Biochemist: The target is a bacterial putative restriction endonuclease domain-containing protein: MGERAIVSAQDPIRLGPHSEPQPDVALLRPRPDFYASAHPGPEDVLLIVEVAETSADYDRTVKIPLYARHGIPEAWLVDLAEERVEIYRQPGPEGYREIHIARRGDMVSPALVPGLAVAIEEILG

The starting nanobody, numbered sequentially, is: QVQLQESGGGLVQAGGSLRLSCAASAADFRLYAMGWYRQAPGKERAAAAAAYADGVTVAADSVKGRFTISRDNAKNTVYLQMNSLKPEDTAVYYCAAARLFSSTGPYWGQGTQVTVSS

Here is the predicted structure of the unmutated complex.
Amino acid sequence: MGERAIVSAQDPIRLGPHSEPQPDVALLRPRPDFYASAHPGPEDVLLIVEVAETSADYDRTVKIPLYARHGIPEAWLVDLAEERVEIYRQPGPEGYREIHIARRGDMVSPALVPGLAVAIEEILG
Amino acid sequence: QVQLQESGGGLVQAGGSLRLSCAASAADFRLYAMGWYRQAPGKERAAAAAAYADGVTVAADSVKGRFTISRDNAKNTVYLQMNSLKPEDTAVYYCAAARLFSSTGPYWGQGTQVTVSS
């Protein structure tokens, strides 16, 4: 089944002392301390999802590179205007090295949560 | 505000079992992540196991396979079943509750002593 995950919606992720974004959705590792003392850091994140109606350029040029620089293993940009999901994997200091486009009719799993199959049609609505 | 009361601690021989209970006073208990921490003599308090509001459970590597956390939302109670106990498990066990990512809390119980003799 792969990694079990808990869902966080619009809650802060501490990437550094001056960066605490609130992604639309995050999948987090379940921790036995249940995050009682601190917000999740990059090592706790399995997937970040950003949903964009009119903000896709900002998300693509600002948020996605930010997540890559901090080692977030996978990010999805849901571009509602273009009716597609951009899947970013393999983070690095210059961005993600792996980018895939998924559209209606595709089924996608996060690399670290392979037991979770997501129909792109359901994400796009 | 949440008040937590642990019970079920005691003295047990190595290899034995205990079940801890934690009764919570919270109207919205089902929305809390609940868990157990423990503090061994001379050590910092450390997480042992958690039961998230959505039903996900997890145990620390040191107790994985021996300790099982469960919760009963109808009774506002969380349990820790401890099997195959070792002297290293000797500690004060604290129940804890938090709304994930809330600025309030976490809330703690008073603790219950578990002592495992060799």

Structural biologist: All structures and binding effects here are computed predictions rather than experimental measurements.

Biochemist: Take Leu100Pro with Phe101Arg, in the nanobody's CDR3. Leu100 rests on the target's Phe34, and Phe101 on its Ser8, Asp11, Leu28, Tyr35 and Pro40. What happens?

Structural biologist: The pair is predicted to boost binding and becomes the template, the design that further mutations build on. Pro100 only grazes the target's Asp11, Arg101 lies against it, and the nanobody's Ala98 gains contact with target Ala36. Arginine may complement the aspartate's charge while proline stiffens the loop, but their contributions can't be separated.

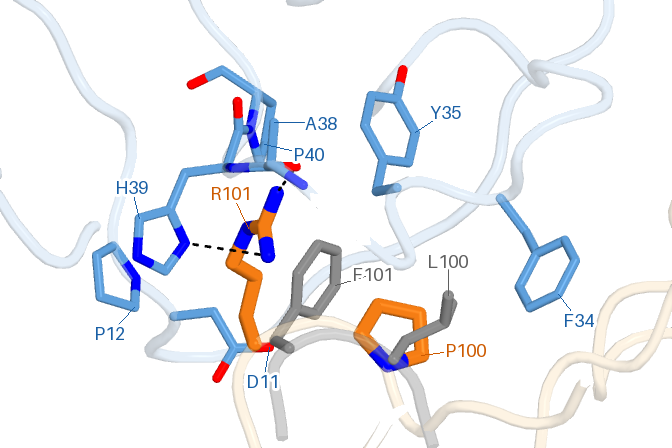
Leu100Pro and Phe101Arg near target Asp11, Phe34 and Tyr35, with old side chains gray, new ones orange and target residues blue. These views use one predicted model apiece and draw its polar contacts as dashes; the description keeps to bonds found in a majority of the models.

Biochemist: What about Pro100His and Arg101Thr, replacing both of those contacts with the target's Asp11?

Structural biologist: Predicted binding is essentially unchanged, so the template stays. His100 meets the target's Tyr35, while Thr101 only brushes Asp11. A gain may offset a loss, or a positive charge at 101 may simply be dispensable.

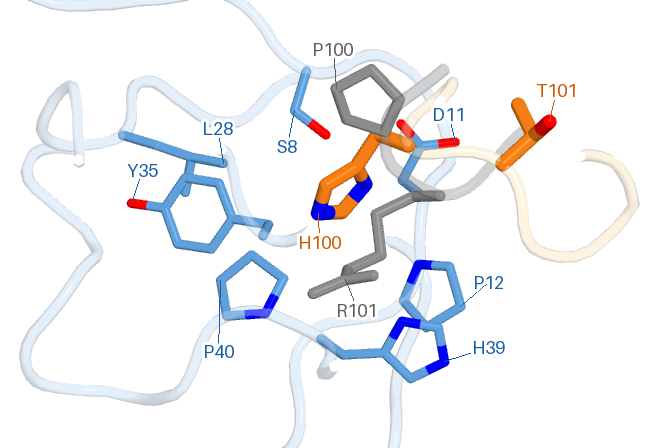
Pro100His and Arg101Thr near target Asp11 and Tyr35.

Biochemist: In CDR2, Tyr52 contacts the target's Ile6, Pro30 and Phe34 and hydrogen-bonds to its Arg31 backbone. Val58 lies along target Pro30, Arg31 and Pro32. How do Tyr52Asp and Val58Tyr fare?

Structural biologist: They come out far behind in the prediction, with no reliable placement on the target. Aspartate puts a short, charged group where a ring covered nonpolar surface, and tyrosine may be too large for valine's spot. Either could be responsible.

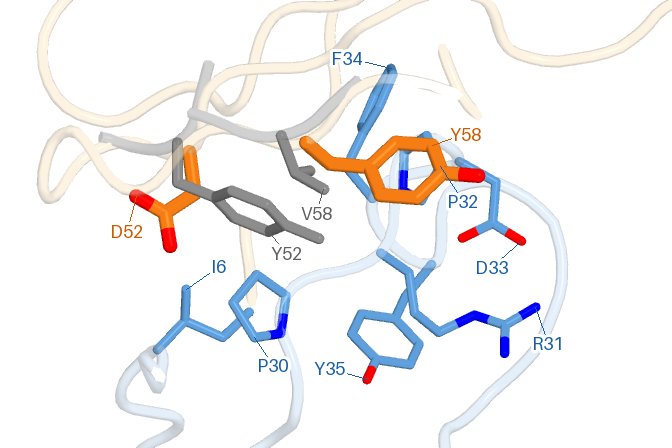
Tyr52Asp and Val58Tyr laid onto the template's pose, near target Ile6, Pro30 and Pro32.

Biochemist: And Ala50Pro with Ala98Leu? Ala50, in CDR2, touches the target's Pro32 and Phe34, and Ala98 its Phe34 and Ala36.

Structural biologist: This mutant is predicted to diminish binding sharply, and how it would sit is uncertain. Proline lacks a backbone NH and could distort the strand at 50, while a branched leucine might crowd Phe34.

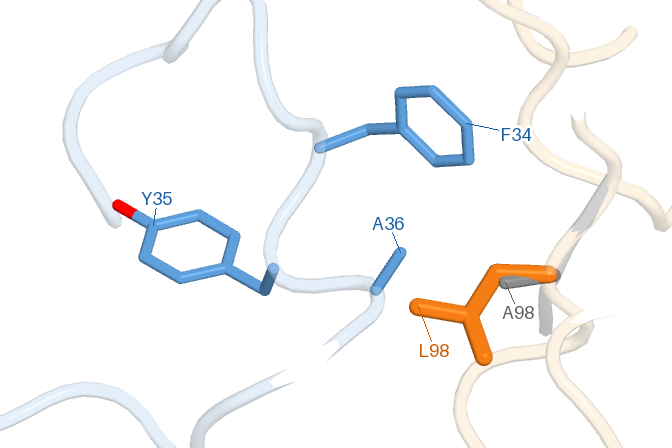
Ala98Leu laid onto the template's pose, beside target Phe34 and Ala36.

Biochemist: Asp54, in CDR2, skims the target's Ala5, Ile6 and Val7, and Arg101 rests on its Asp11. Suppose we take Asp54Gly and Arg101Phe.

Structural biologist: The prediction puts that far behind, without a dependable binding geometry. Glycine may loosen the CDR2 turn, and phenylalanine gives up a polar partner for Asp11. The starting nanobody does accommodate Phe101, though, so the ring alone is an incomplete explanation.

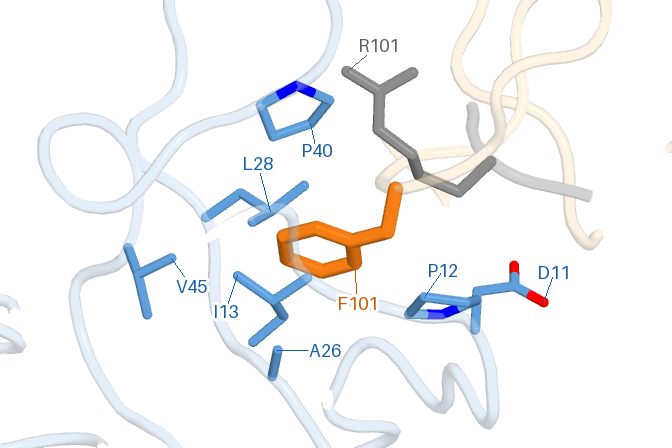
Arg101Phe near target Asp11, Leu28 and Pro40.

Biochemist: Next is Tyr52Lys with Ser102Lys. Tyr52 has its nonpolar contacts and hydrogen bond, while Ser102, in CDR3, has no consistent contact with the target.

Structural biologist: A large drop in binding is predicted, and the complex is poorly defined. I suspect position 52, since a flexible, charged lysine is a poor substitute for a flat ring against the target's Ile6 and Pro30. An effect of Lys102 remains possible.

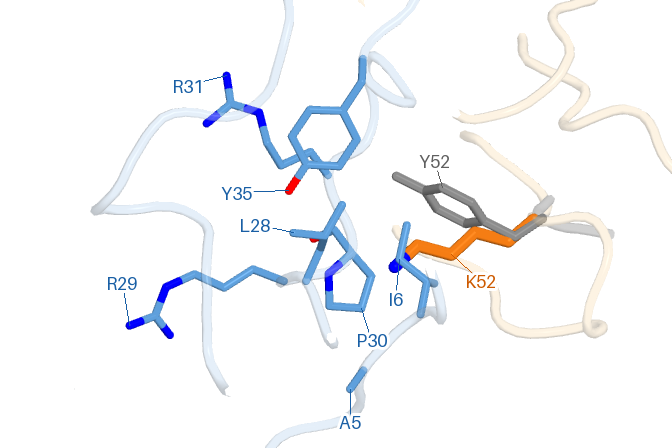
Tyr52Lys laid onto the template's pose, near target Ile6, Pro30 and Arg31.

Biochemist: How about Tyr52Arg at that same site, with Thr57Ser? The neighboring Thr57 makes only glancing contact with the target's Arg4.

Structural biologist: That also comes out far behind in the prediction, with no trustworthy orientation. Arginine has a flat end, but it brings charge to a largely nonpolar patch. Serine removes just a methyl group, so losing the tyrosine seems the likelier cause.

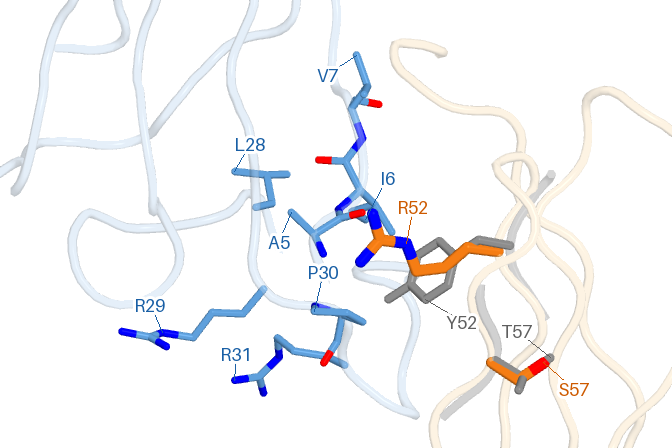
Tyr52Arg and Thr57Ser laid onto the template's pose, near target Ile6, Pro30 and Arg31.

Biochemist: In CDR3, consider Ala98Lys and Thr104Glu. Ala98 touches the target's Phe34 and Ala36, while Thr104 has no lasting contact.

Structural biologist: Together they are predicted to boost binding, and this becomes the template. Lys98 keeps the same partners, and Glu104 makes no persistent contact either, so the contacts don't explain the gain. Perhaps lysine's slender chain lies along Phe34 with its charged tip in water, but the glutamate could also contribute.

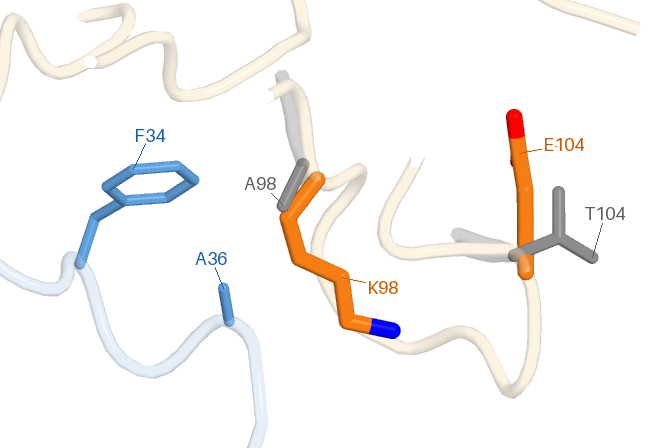
Ala98Lys and Thr104Glu, with target Phe34 and Ala36.

Biochemist: Ala96, at the base of CDR3, also touches the target's Phe34, close to Lys98. What do Ala96Met and Lys98Met do?

Structural biologist: They are predicted to diminish binding greatly, leaving no convincing complex. Methionine often suits an aromatic neighbor, but there may be no room for it at 96. Position 98 also loses its charge, which could matter.

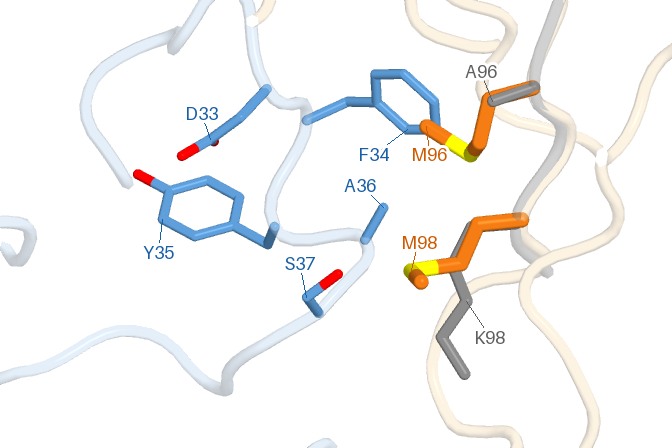
Ala96Met and Lys98Met laid onto the template's pose, around target Phe34 and Ala36.

Biochemist: Then Val56Glu with Lys98Ile? Val56, in CDR2, sits against the target's Ile6 and Pro30, and Lys98 against its Phe34 and Ala36.

Structural biologist: In the prediction this falls far behind, and the nanobody finds no clear position. Glutamate would be costly to bury against those nonpolar residues. Leucine, methionine and isoleucine at 98 have now all appeared in losing mutants, though always with another suspect mutation.

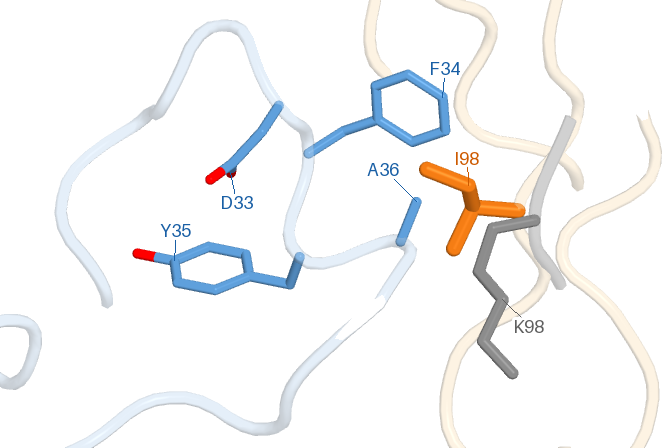
Lys98Ile laid onto the template's pose, beside target Phe34 and Ala36.

Biochemist: Ala50 and Ala96 both border the target's Phe34, and Ala50 also meets its Pro32. What comes of Ala50Trp and Ala96Leu?

Structural biologist: The pair is predicted to diminish binding severely, with no credible docked arrangement. The alanines probably leave a hollow for the Phe34 ring, and larger side chains would fill the space it needs.

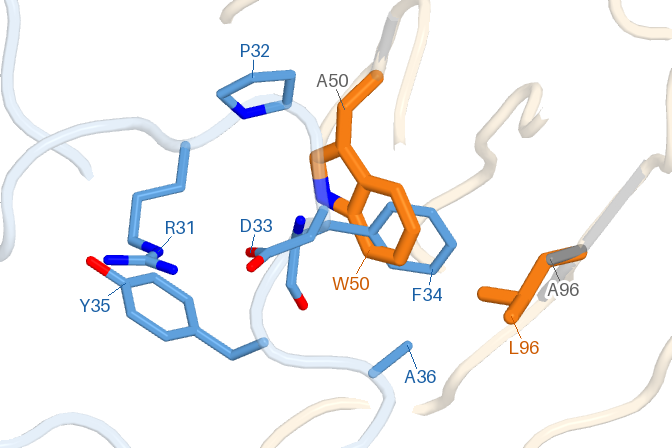
Ala50Trp and Ala96Leu laid onto the template's pose, around target Pro32 and Phe34.

Biochemist: Now Ala33Asn and Arg101Asn. Ala33, in CDR1, touches the target's Phe34. In this template, Arg101 contacts target Ala9, Gln10 and Asp11, and its backbone hydrogen-bonds to Asp11.

Structural biologist: This mutant comes out ahead in the prediction and becomes the template. Asn33 still touches Phe34. Asn101 keeps the contact and backbone bond with Asp11 and adds a hydrogen bond to the Ala9 backbone. The backbone of the nanobody's Thr57 also gains a hydrogen bond to target Arg4. A short amide may fit this edge better than a long arginine, although Asn33 could share the credit.

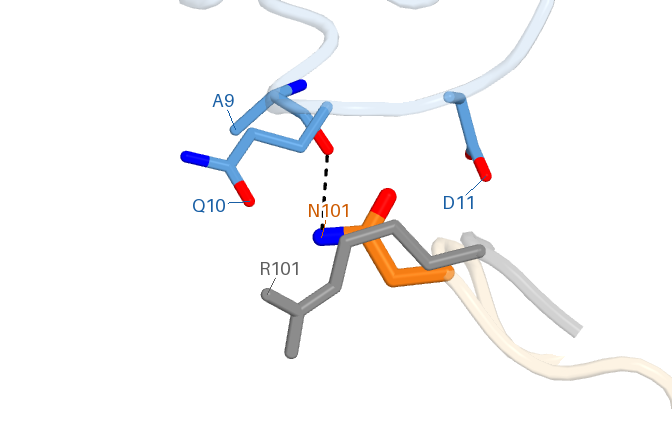
Arg101Asn beside target Ala9, Gln10 and Asp11.

Biochemist: What of Gly35Val and Asp54Asn? The nanobody's Gly35, in CDR1, lightly touches the target's Phe34, and Asp54 skims its Ala5, Ile6 and Val7.

Structural biologist: Binding is predicted to diminish steeply, and the placement becomes unreliable. Valine may intrude on the space for Phe34. Asparagine looks like a mild change, but both mutants lacking Asp54 lose heavily, so the aspartate may matter more than its light contacts suggest.

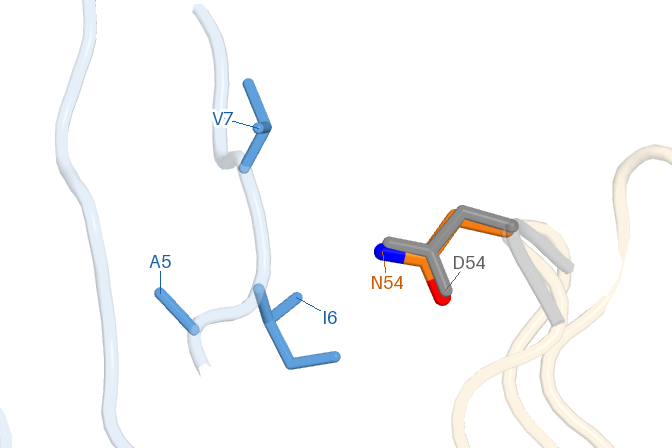
Asp54Asn laid onto the template's pose, near target Ala5, Ile6 and Val7.

Biochemist: And Tyr52Lys with Val58Phe? Both original residues touch the target's Pro30, with Tyr52 extending to its Ile6 and Phe34, and Val58 to its Pro32.

Structural biologist: The prediction leaves them far behind, with no settled binding mode. A ring at 58 apparently can't make up for the one lost at 52, and it may itself crowd the target's prolines.

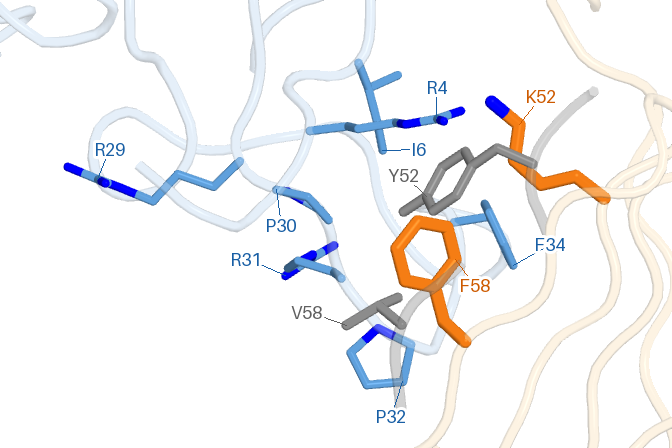
Tyr52Lys and Val58Phe near target Ile6, Pro30 and Pro32.

Biochemist: Take Ala50Phe and Asn101Trp. Ala50 sits by the target's Pro32 and Phe34, and Asn101 hydrogen-bonds to its Ala9 and Asp11.

Structural biologist: These are predicted to diminish binding substantially, and no orientation stands out. Phenylalanine at 50 probably competes with the target's Phe34 for space, while tryptophan would give up the amide that reaches Ala9.

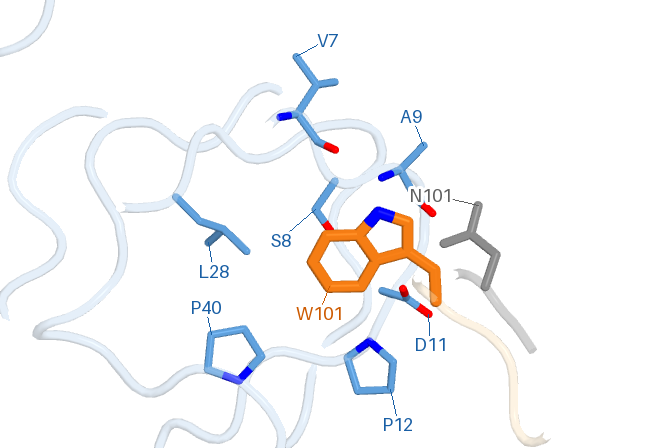
Asn101Trp laid onto the template's pose, near target Ala9 and Asp11.

Biochemist: How do Tyr52Leu and Ala96Leu fare? Both original residues touch the target's Phe34, and Tyr52 also bonds to its Arg31 backbone.

Structural biologist: They come out far behind in the prediction, again without a well-defined complex. Leucine keeps 52 nonpolar but lacks the ring and hydroxyl. Leu96 appears in another losing mutant too, so crowding there could equally be the cause.

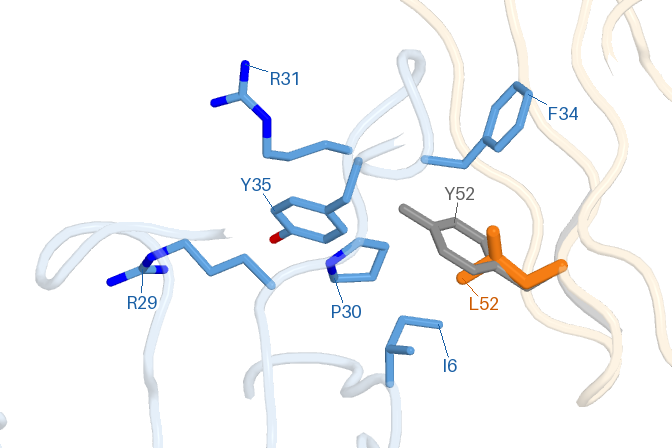
Tyr52Leu laid onto the template's pose, near target Ile6, Pro30, Arg31 and Phe34.

Biochemist: Which design is best overall?

Structural biologist: The template carrying Ala33Asn, Ala98Lys, Leu100Pro, Phe101Asn and Thr104Glu. It comes out far ahead of the start in the prediction, with a confidently modelled interface.

Its sequence is: QVQLQESGGGLVQAGGSLRLSCAASAADFRLYNMGWYRQAPGKERAAAAAAYADGVTVAADSVKGRFTISRDNAKNTVYLQMNSLKPEDTAVYYCAAKRPNSSEGPYWGQGTQVTVSS

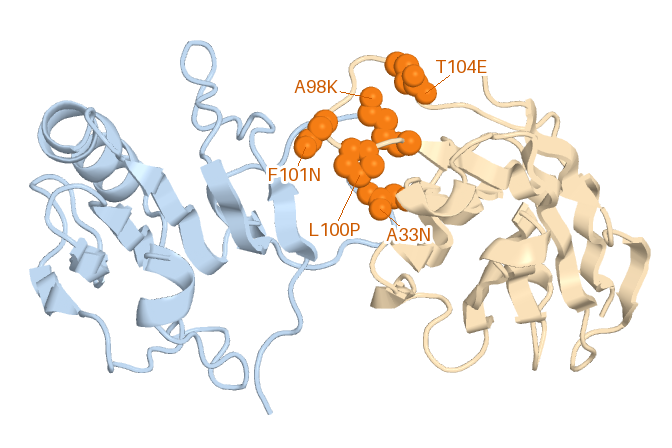
The final complex, with the target pale blue, the nanobody pale orange and side chains that differ from the start as orange spheres.

Biochemist: So what does this target want from a binder?

Structural biologist: The predictions favor a close fit around its loop from Pro30 to Ala36, especially Phe34. The nanobody surrounds that ring with Asn33, Tyr37, Ala50, Tyr52, Ala96 and Lys98, and does best with 35, 50 and 96 kept small. Framework Tyr37 also hydrogen-bonds to the target's Asp33 backbone, while Ala47 and Ala60 meet its Pro32 and CDR3's Pro106 meets its Ala36, though none of these is varied here.

In CDR2, the predictions favor Tyr52, for both its ring and its hydrogen bond, with compact valines at 56 and 58 against the target's nonpolar Ile6, Pro30 and Pro32. In CDR3, they favor lysine at 98 and a small hydrogen-bonding side chain at 101, facing target Ala9 and Asp11.

They argue against bulk around Phe34, charge at 52 or 56, large rings at 58 or 101, and replacing Asp54. Because every mutant pairs two mutations, each preference remains an inference.